Fitting a nanobody to a muconolactone isomerase domain-containing protein

An arginine stood out as the only charged residue in a largely hydrophobic, mostly helical site on the target, a muconolactone isomerase domain-containing protein. All structures and binding outcomes described here were computed rather than measured.

Target sequence: MNFTLPLLMTLLPAAVIAQSQSGATSGMTNPPVPKTTEVLVIETPKQGVTFQQIIAVMPDEVRATAQLYLDGKIRQWYSRGDGRGVVFIIDATSEDEAKAIVESLPLSKQQLLDHQYVALGPFMPLRMLIGPAAQR

Starting nanobody: QVQLQESGGGLVQAGGSLRLSCKASGINYKDFLMTWYRQAPGKERELVALIVGERGILTVDSVKGRFTISRDNVQNTVYLEMNNLKPEDTAVYYCNAYDLRKKKDYWGQGTQVTVSS

Backbone model:
């Protein structure tokens, strides 16, 4: 009972593979990806991290982030509205650059935080509306 | 020389309000992190709110929506507006100025806030 009509079903997977694989399709139209001009970073305490663990590090964390803010590396700094962490807007041109900045901070060095990174750039639909000739 | 003088503490009923002031001298706002800490009896000192530069503000979640930090750059004074006070807000509140270039702390004497139920 290990093979009822596997070739027909594998032919379906093969057909599906042919439909999706043959085409690492060069014809797919996606919007242009903008140049990275800043990086959004979402920080969340790791599961099981206690309030006491965070508080113990917080004075050093605040001082380090305040220095980055004054140096212009952190453009914006927010507490999350759900109370589960912070959000930074980092002056960086890649996620790796933002990661190097943020993960050097005290809470991250102690492995107390998870990070999500989103590279950001100019609003692309507006740029497409004004066209290359109007871009000054 | 940096000097800090706190005021505005006192005894208040739960649900009440207080405004703490920290008058600072000898600071350059661009180079200083101004912070309110509090310390309840038998507890470690904890961060409450901070302000850096003109608009860099952080407030801890336990007081979000109830406490507001602000600064008057002309009067050289940092405020902590405390609303809807709860007995668990009872603590000595400290103003701290941290010189980010010299990496040096300056502390006020603290002002007692007592919230009765």

Numbering is sequential along each chain and follows no antibody scheme. Initially, the binder's CDR3 met target Arg63 with a salt bridge from Asp105 and packing from Tyr98. Binder Leu33, Leu50, Val52 and Leu100 lay along the helix between target Val62 and Leu70. Each step mutated the best design so far, called the parent.

The first step changed Leu33 to Ile in CDR1 and Leu50 to Ile in CDR2, and predicted affinity increased. Position 33 still touched target Val62, Arg63 and Ala66, and position 50 still touched Val62. The nanobody shifted, however: its Leu58 reached target Met58, its Asp61 reached target Phe51, and its Val52 left target Leu70. Branching closer to the backbone may have seated it differently. Both mutations were kept.

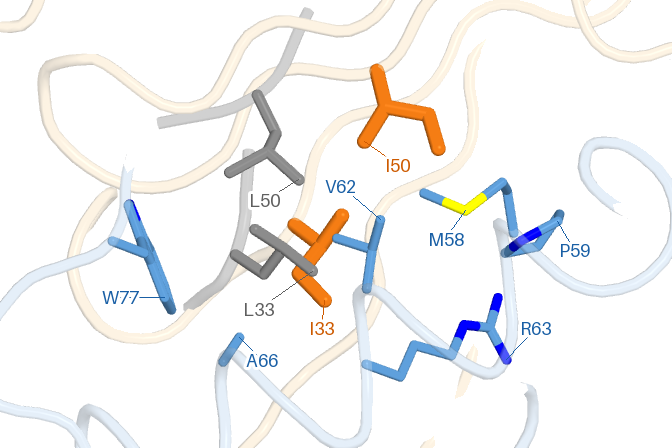
Leu33 to Ile and Leu50 to Ile near target Val62, Arg63 and Ala66, with old side chains gray, new ones orange and target residues blue. Dashes in these pictures mark polar contacts in a single prediction; the description keeps to bonds found in a majority of the models.

Mutating Leu58 to Phe in CDR2 was expected to enhance affinity. The leucine had reached only target Met58, whereas the larger ring also met Phe51 and Ile55, probably covering this hydrophobic patch more fully. Binder Ile50 gained target Met58, and binder Arg101 replaced Leu100 against target Leu70. Phe58 was carried forward.

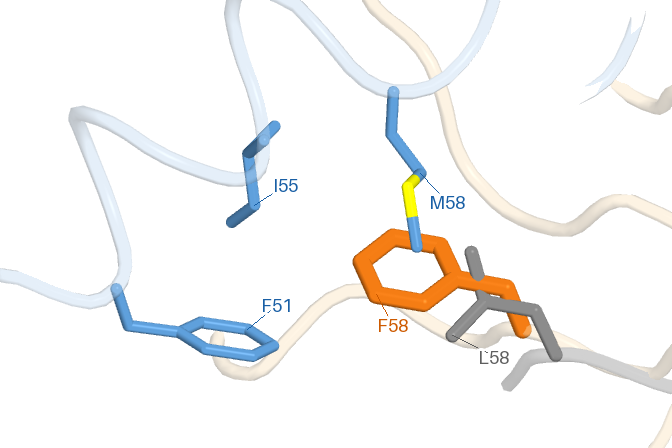
Leu58 to Phe beside target Phe51, Ile55 and Met58.

With Phe32 to Tyr in CDR1 and Ile50 to Leu, predicted affinity decreased, and the parent stayed. Neither ring at position 32 engaged the target consistently. Leu50 held target Val62 but lost Met58, making reduced hydrophobic packing the likelier cause.

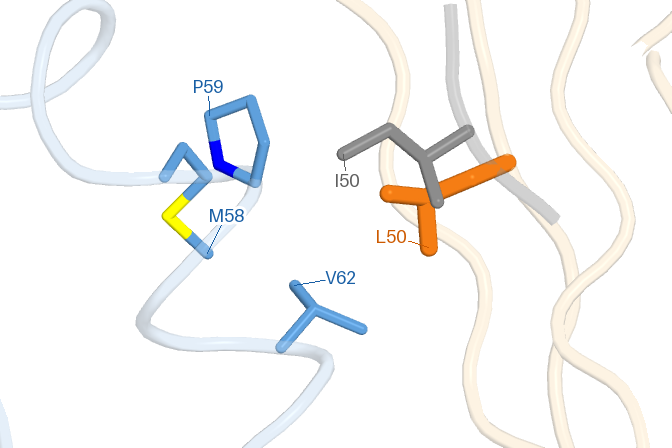
Ile50 to Leu beside target Met58, Pro59 and Val62.

Next came Val52 to Phe and Gly56 to Ile in CDR2, which increased predicted affinity. In the parent, Val52 lay against target Val62 and Trp77; Phe52 lay against Ala66 and Trp77. Ile56 took up target Val62 and Trp77, where glycine had made no lasting contact, and binder Leu100 reclaimed target Leu70 from Arg101. The pair plausibly buried more of the tryptophan, and both entered the parent.

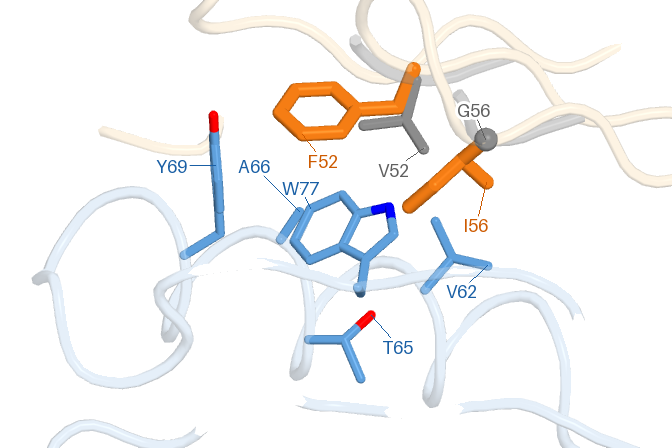
Val52 to Phe and Gly56 to Ile near target Val62, Ala66 and Trp77.

Ile33 to Phe, made alone, was expected to reduce affinity greatly and was discarded. Isoleucine had fitted against target Val62, Arg63 and Ala66, but the mutant could not be placed reliably on the target. The ring may have been too bulky so close to the helix.

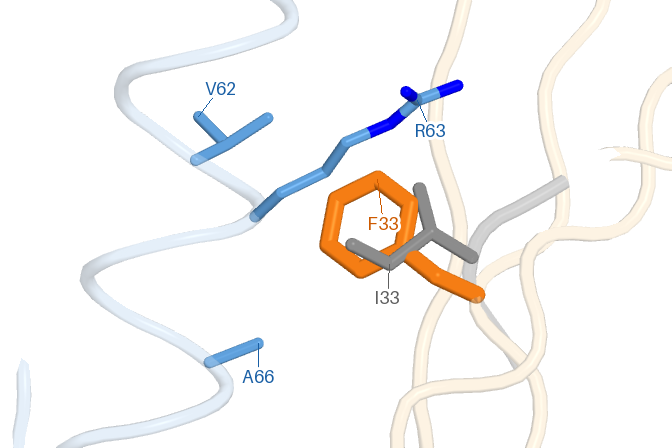
Ile33 to Phe with target Val62, Arg63 and Ala66.

Reverting Ile33 to Leu and Ile50 to Leu decreased predicted affinity. Position 33 lost target Ala66 and position 50 lost target Met58, although the binder's framework Leu47 picked up Met58. Because leucine and isoleucine are isomers, the difference pointed to shape rather than size. The isoleucines remained.

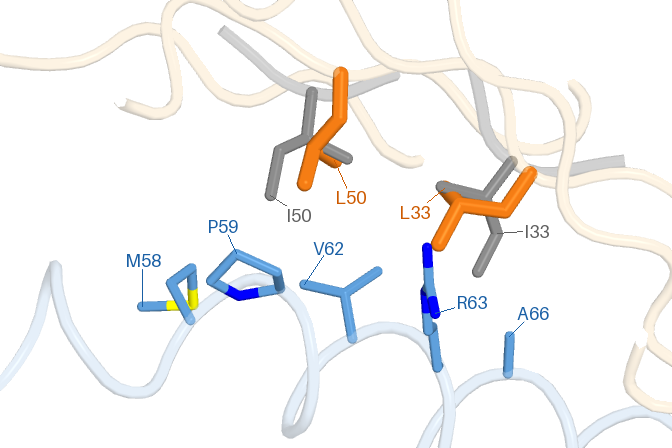
Ile33 to Leu and Ile50 to Leu near target Met58, Val62 and Ala66.

When Ile50 to Leu was paired with Lys103 to Asp in CDR3, predicted affinity decreased sharply. Leu50 again lacked target Met58, Asp103 gave up the lysine's faint contact with target Gln67, and binder Leu47 left target Ile55. The charge reversal may have added to the cost, though these contacts did not clearly explain so large a drop. Neither mutation was kept.

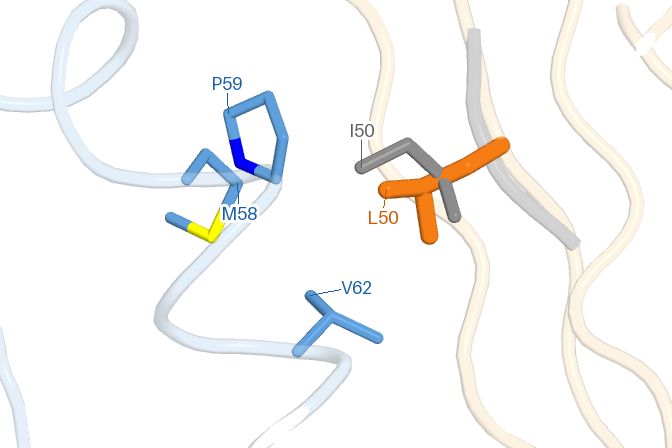
Ile50 to Leu with target Met58, Pro59 and Val62.

Combining Ile50 to Leu with Phe58 to Leu was expected to reduce affinity substantially. Position 50 retained only target Val62, while position 58 held target Met58 but no longer reached Ile55. Thinning two contacts on one hydrophobic patch probably compounded the loss, and the parent stood.

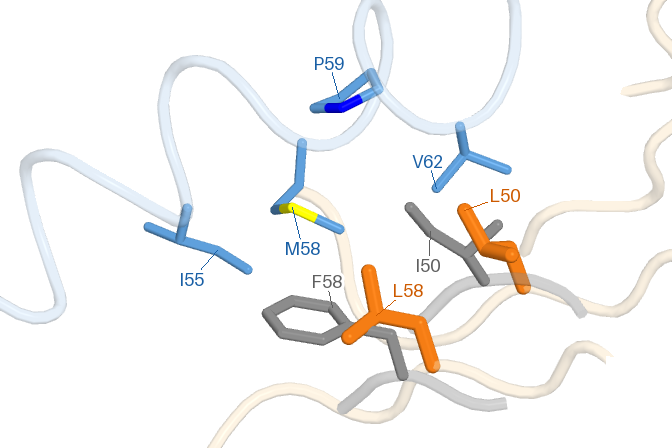
Ile50 to Leu and Phe58 to Leu near target Ile55, Met58 and Val62.

Phe52 to His, together with Asn96 to Gly in CDR3, brought a large decrease in predicted affinity and was dropped. The smaller, more polar histidine kept target Ala66 but lost Trp77, and glycine removed a glancing contact with target Arg63. Binder Ile57 gained target Val62 and Trp77, but binder Leu47, Ile50 and Ile56 lost target Ile55, Met58 and Trp77, respectively. Poorer ring packing, a more flexible CDR3 or both could have been responsible.

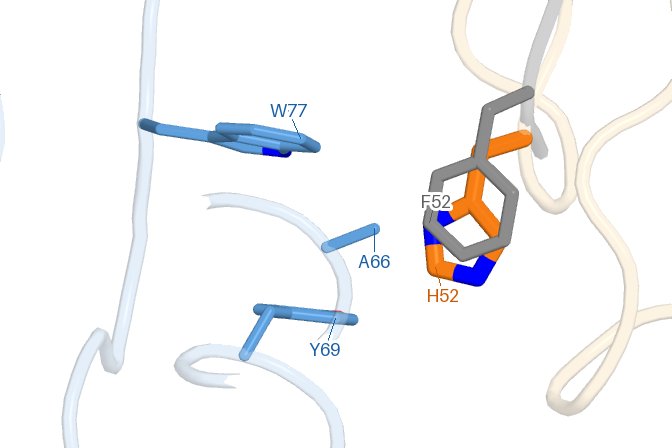
Phe52 to His beside target Ala66, Tyr69 and Trp77.

Arg55 to Gln in CDR2 and Tyr98 to Trp in CDR3 left predicted affinity essentially unchanged. The arginine's hydrogen bonds to target Gln76 and Tyr78 gave way to glutamine resting on target Trp77, and either ring at position 98 lay against target Arg63. Both positions may have been tolerant, or the effects may have cancelled. The parent was retained.

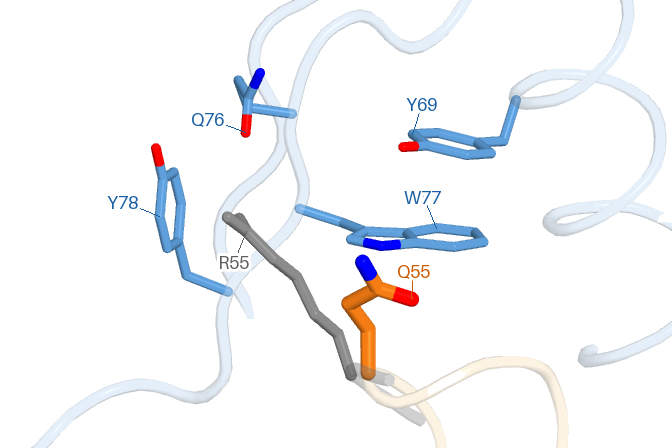
Arg55 to Gln beside target Gln76, Trp77 and Tyr78.

After Phe52 to Ala and Asp105 to Glu, predicted affinity decreased, so neither was adopted. Glutamate preserved the salt bridge to target Arg63. Alanine only grazed target Val62, giving up the ring's contacts with Ala66 and Trp77, which seemed the more probable source of the loss.

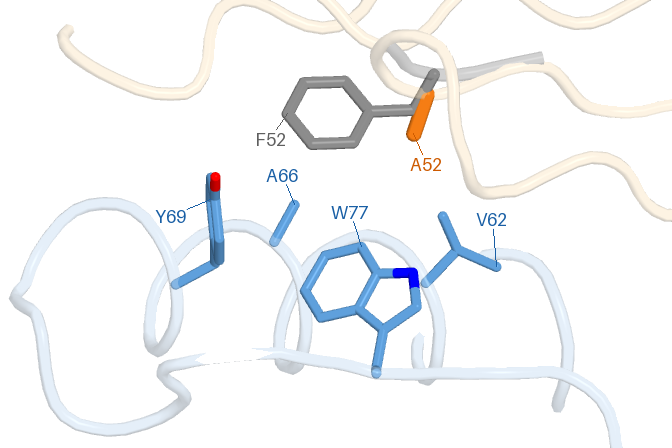
Phe52 to Ala near target Val62, Ala66 and Trp77.

Asp31 to Tyr in CDR1 and Leu100 to Val in CDR3 were together expected to enhance affinity. Aspartate had only brushed target Leu70, whereas tyrosine packed against it, and binder Phe52 now reached it too. The smaller Val100 maintained contact with target Ala66, Gln67 and Leu70. An aromatic ring likely suited that leucine better than a carboxylate did, although the mutations were not tested separately. Both joined the parent.

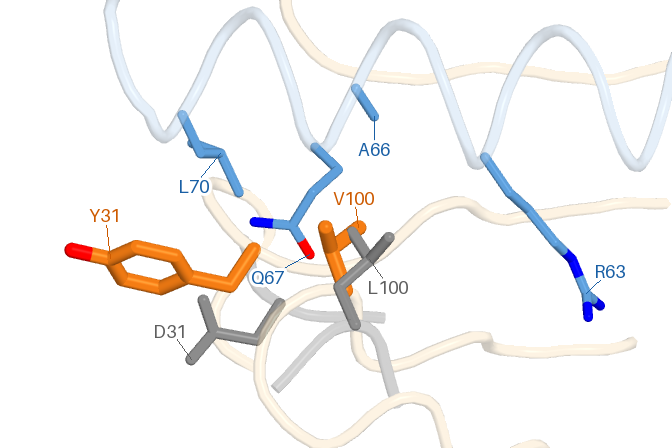
Asp31 to Tyr and Leu100 to Val near target Ala66, Gln67 and Leu70.

Changing Tyr31 to Ile and Ile33 to Phe decreased predicted affinity steeply, and the pair was set aside. The parent's residues had covered target Leu70 and the patch of Val62, Arg63 and Ala66; the mutant gave no trustworthy arrangement to compare. Phe33 had done the same alone, so little could be inferred about Ile31.

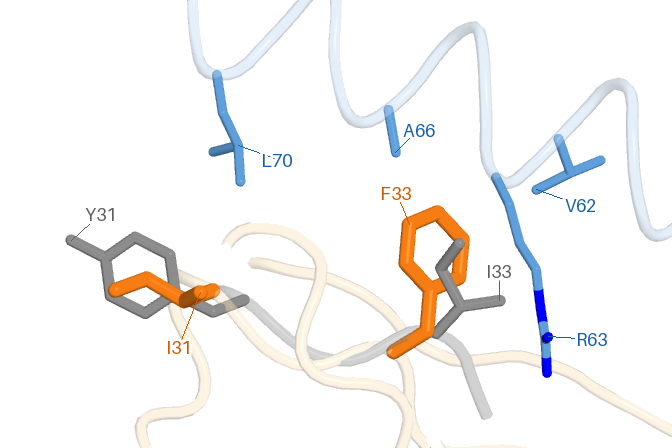
Tyr31 to Ile and Ile33 to Phe with target Val62, Arg63, Ala66 and Leu70.

Ile56 to Tyr with Val100 to Gln was expected to reduce affinity. Tyr56 kept target Val62 and Trp77 and added Thr65. Gln100 hydrogen-bonded to target Gln67 and the Arg63 backbone and still touched Leu70, but lost Ala66. Binder Arg55 also lost its hydrogen bond to target Gln76. The new bonds may not have repaid the cost of stripping water from polar groups, and the parent stayed.

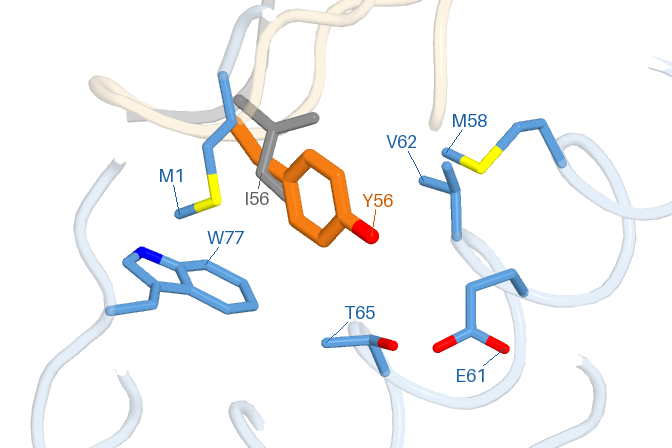
Ile56 to Tyr beside target Val62, Thr65 and Trp77.

Ile33 to Leu and Ile50 to Leu were then repeated on this newer parent, and predicted affinity again decreased. As before, they lost target Ala66 and Met58, respectively, while binder Leu47 gained Met58. The preference for the isoleucine pair had apparently survived the changes around target Leu70, and the leucines were discarded.

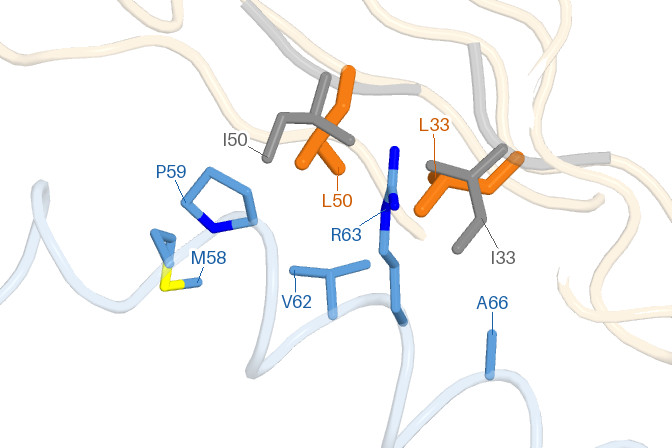
Ile33 to Leu and Ile50 to Leu with target Met58, Val62, Arg63 and Ala66.

The best design overall came from the twelfth step and differed from the start by Tyr31, Ile33, Ile50, Phe52, Ile56, Phe58 and Val100. Its predicted affinity was far higher than the starting nanobody's, and its interface was modelled with confidence.

Final nanobody: QVQLQESGGGLVQAGGSLRLSCKASGINYKYFIMTWYRQAPGKERELVAIIFGERIIFTVDSVKGRFTISRDNVQNTVYLEMNNLKPEDTAVYYCNAYDVRKKKDYWGQGTQVTVSS

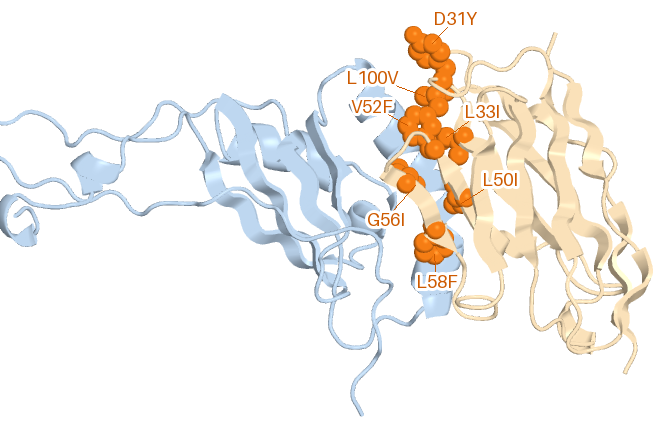
The whole final complex, with the target pale blue, the binder pale orange and side chains that differ from the start as orange spheres.

The predictions favored a closely fitted hydrophobic surface. At its center were beta-branched binder residues: Ile33 on target Val62, Arg63 and Ala66, Ile50 on Met58 and Val62, Ile56 on Val62 and Trp77, and Val100 on Ala66, Gln67 and Leu70. Binder aromatics extended it, with Phe58 on target Ile55 and Met58, Phe52 on Ala66, Leu70 and Trp77, and Tyr31 on Leu70. Target Arg63 was paired with an acid at binder position 105 and a ring at 98, though no step tested going without them.

The predictions disfavored phenylalanine at binder position 33 and leucine at 58, each compared in isolation. On the less direct evidence of paired mutations, they also argued against leucine at 50, small or polar residues at 52, aspartate at 103, and Tyr56 combined with Gln100.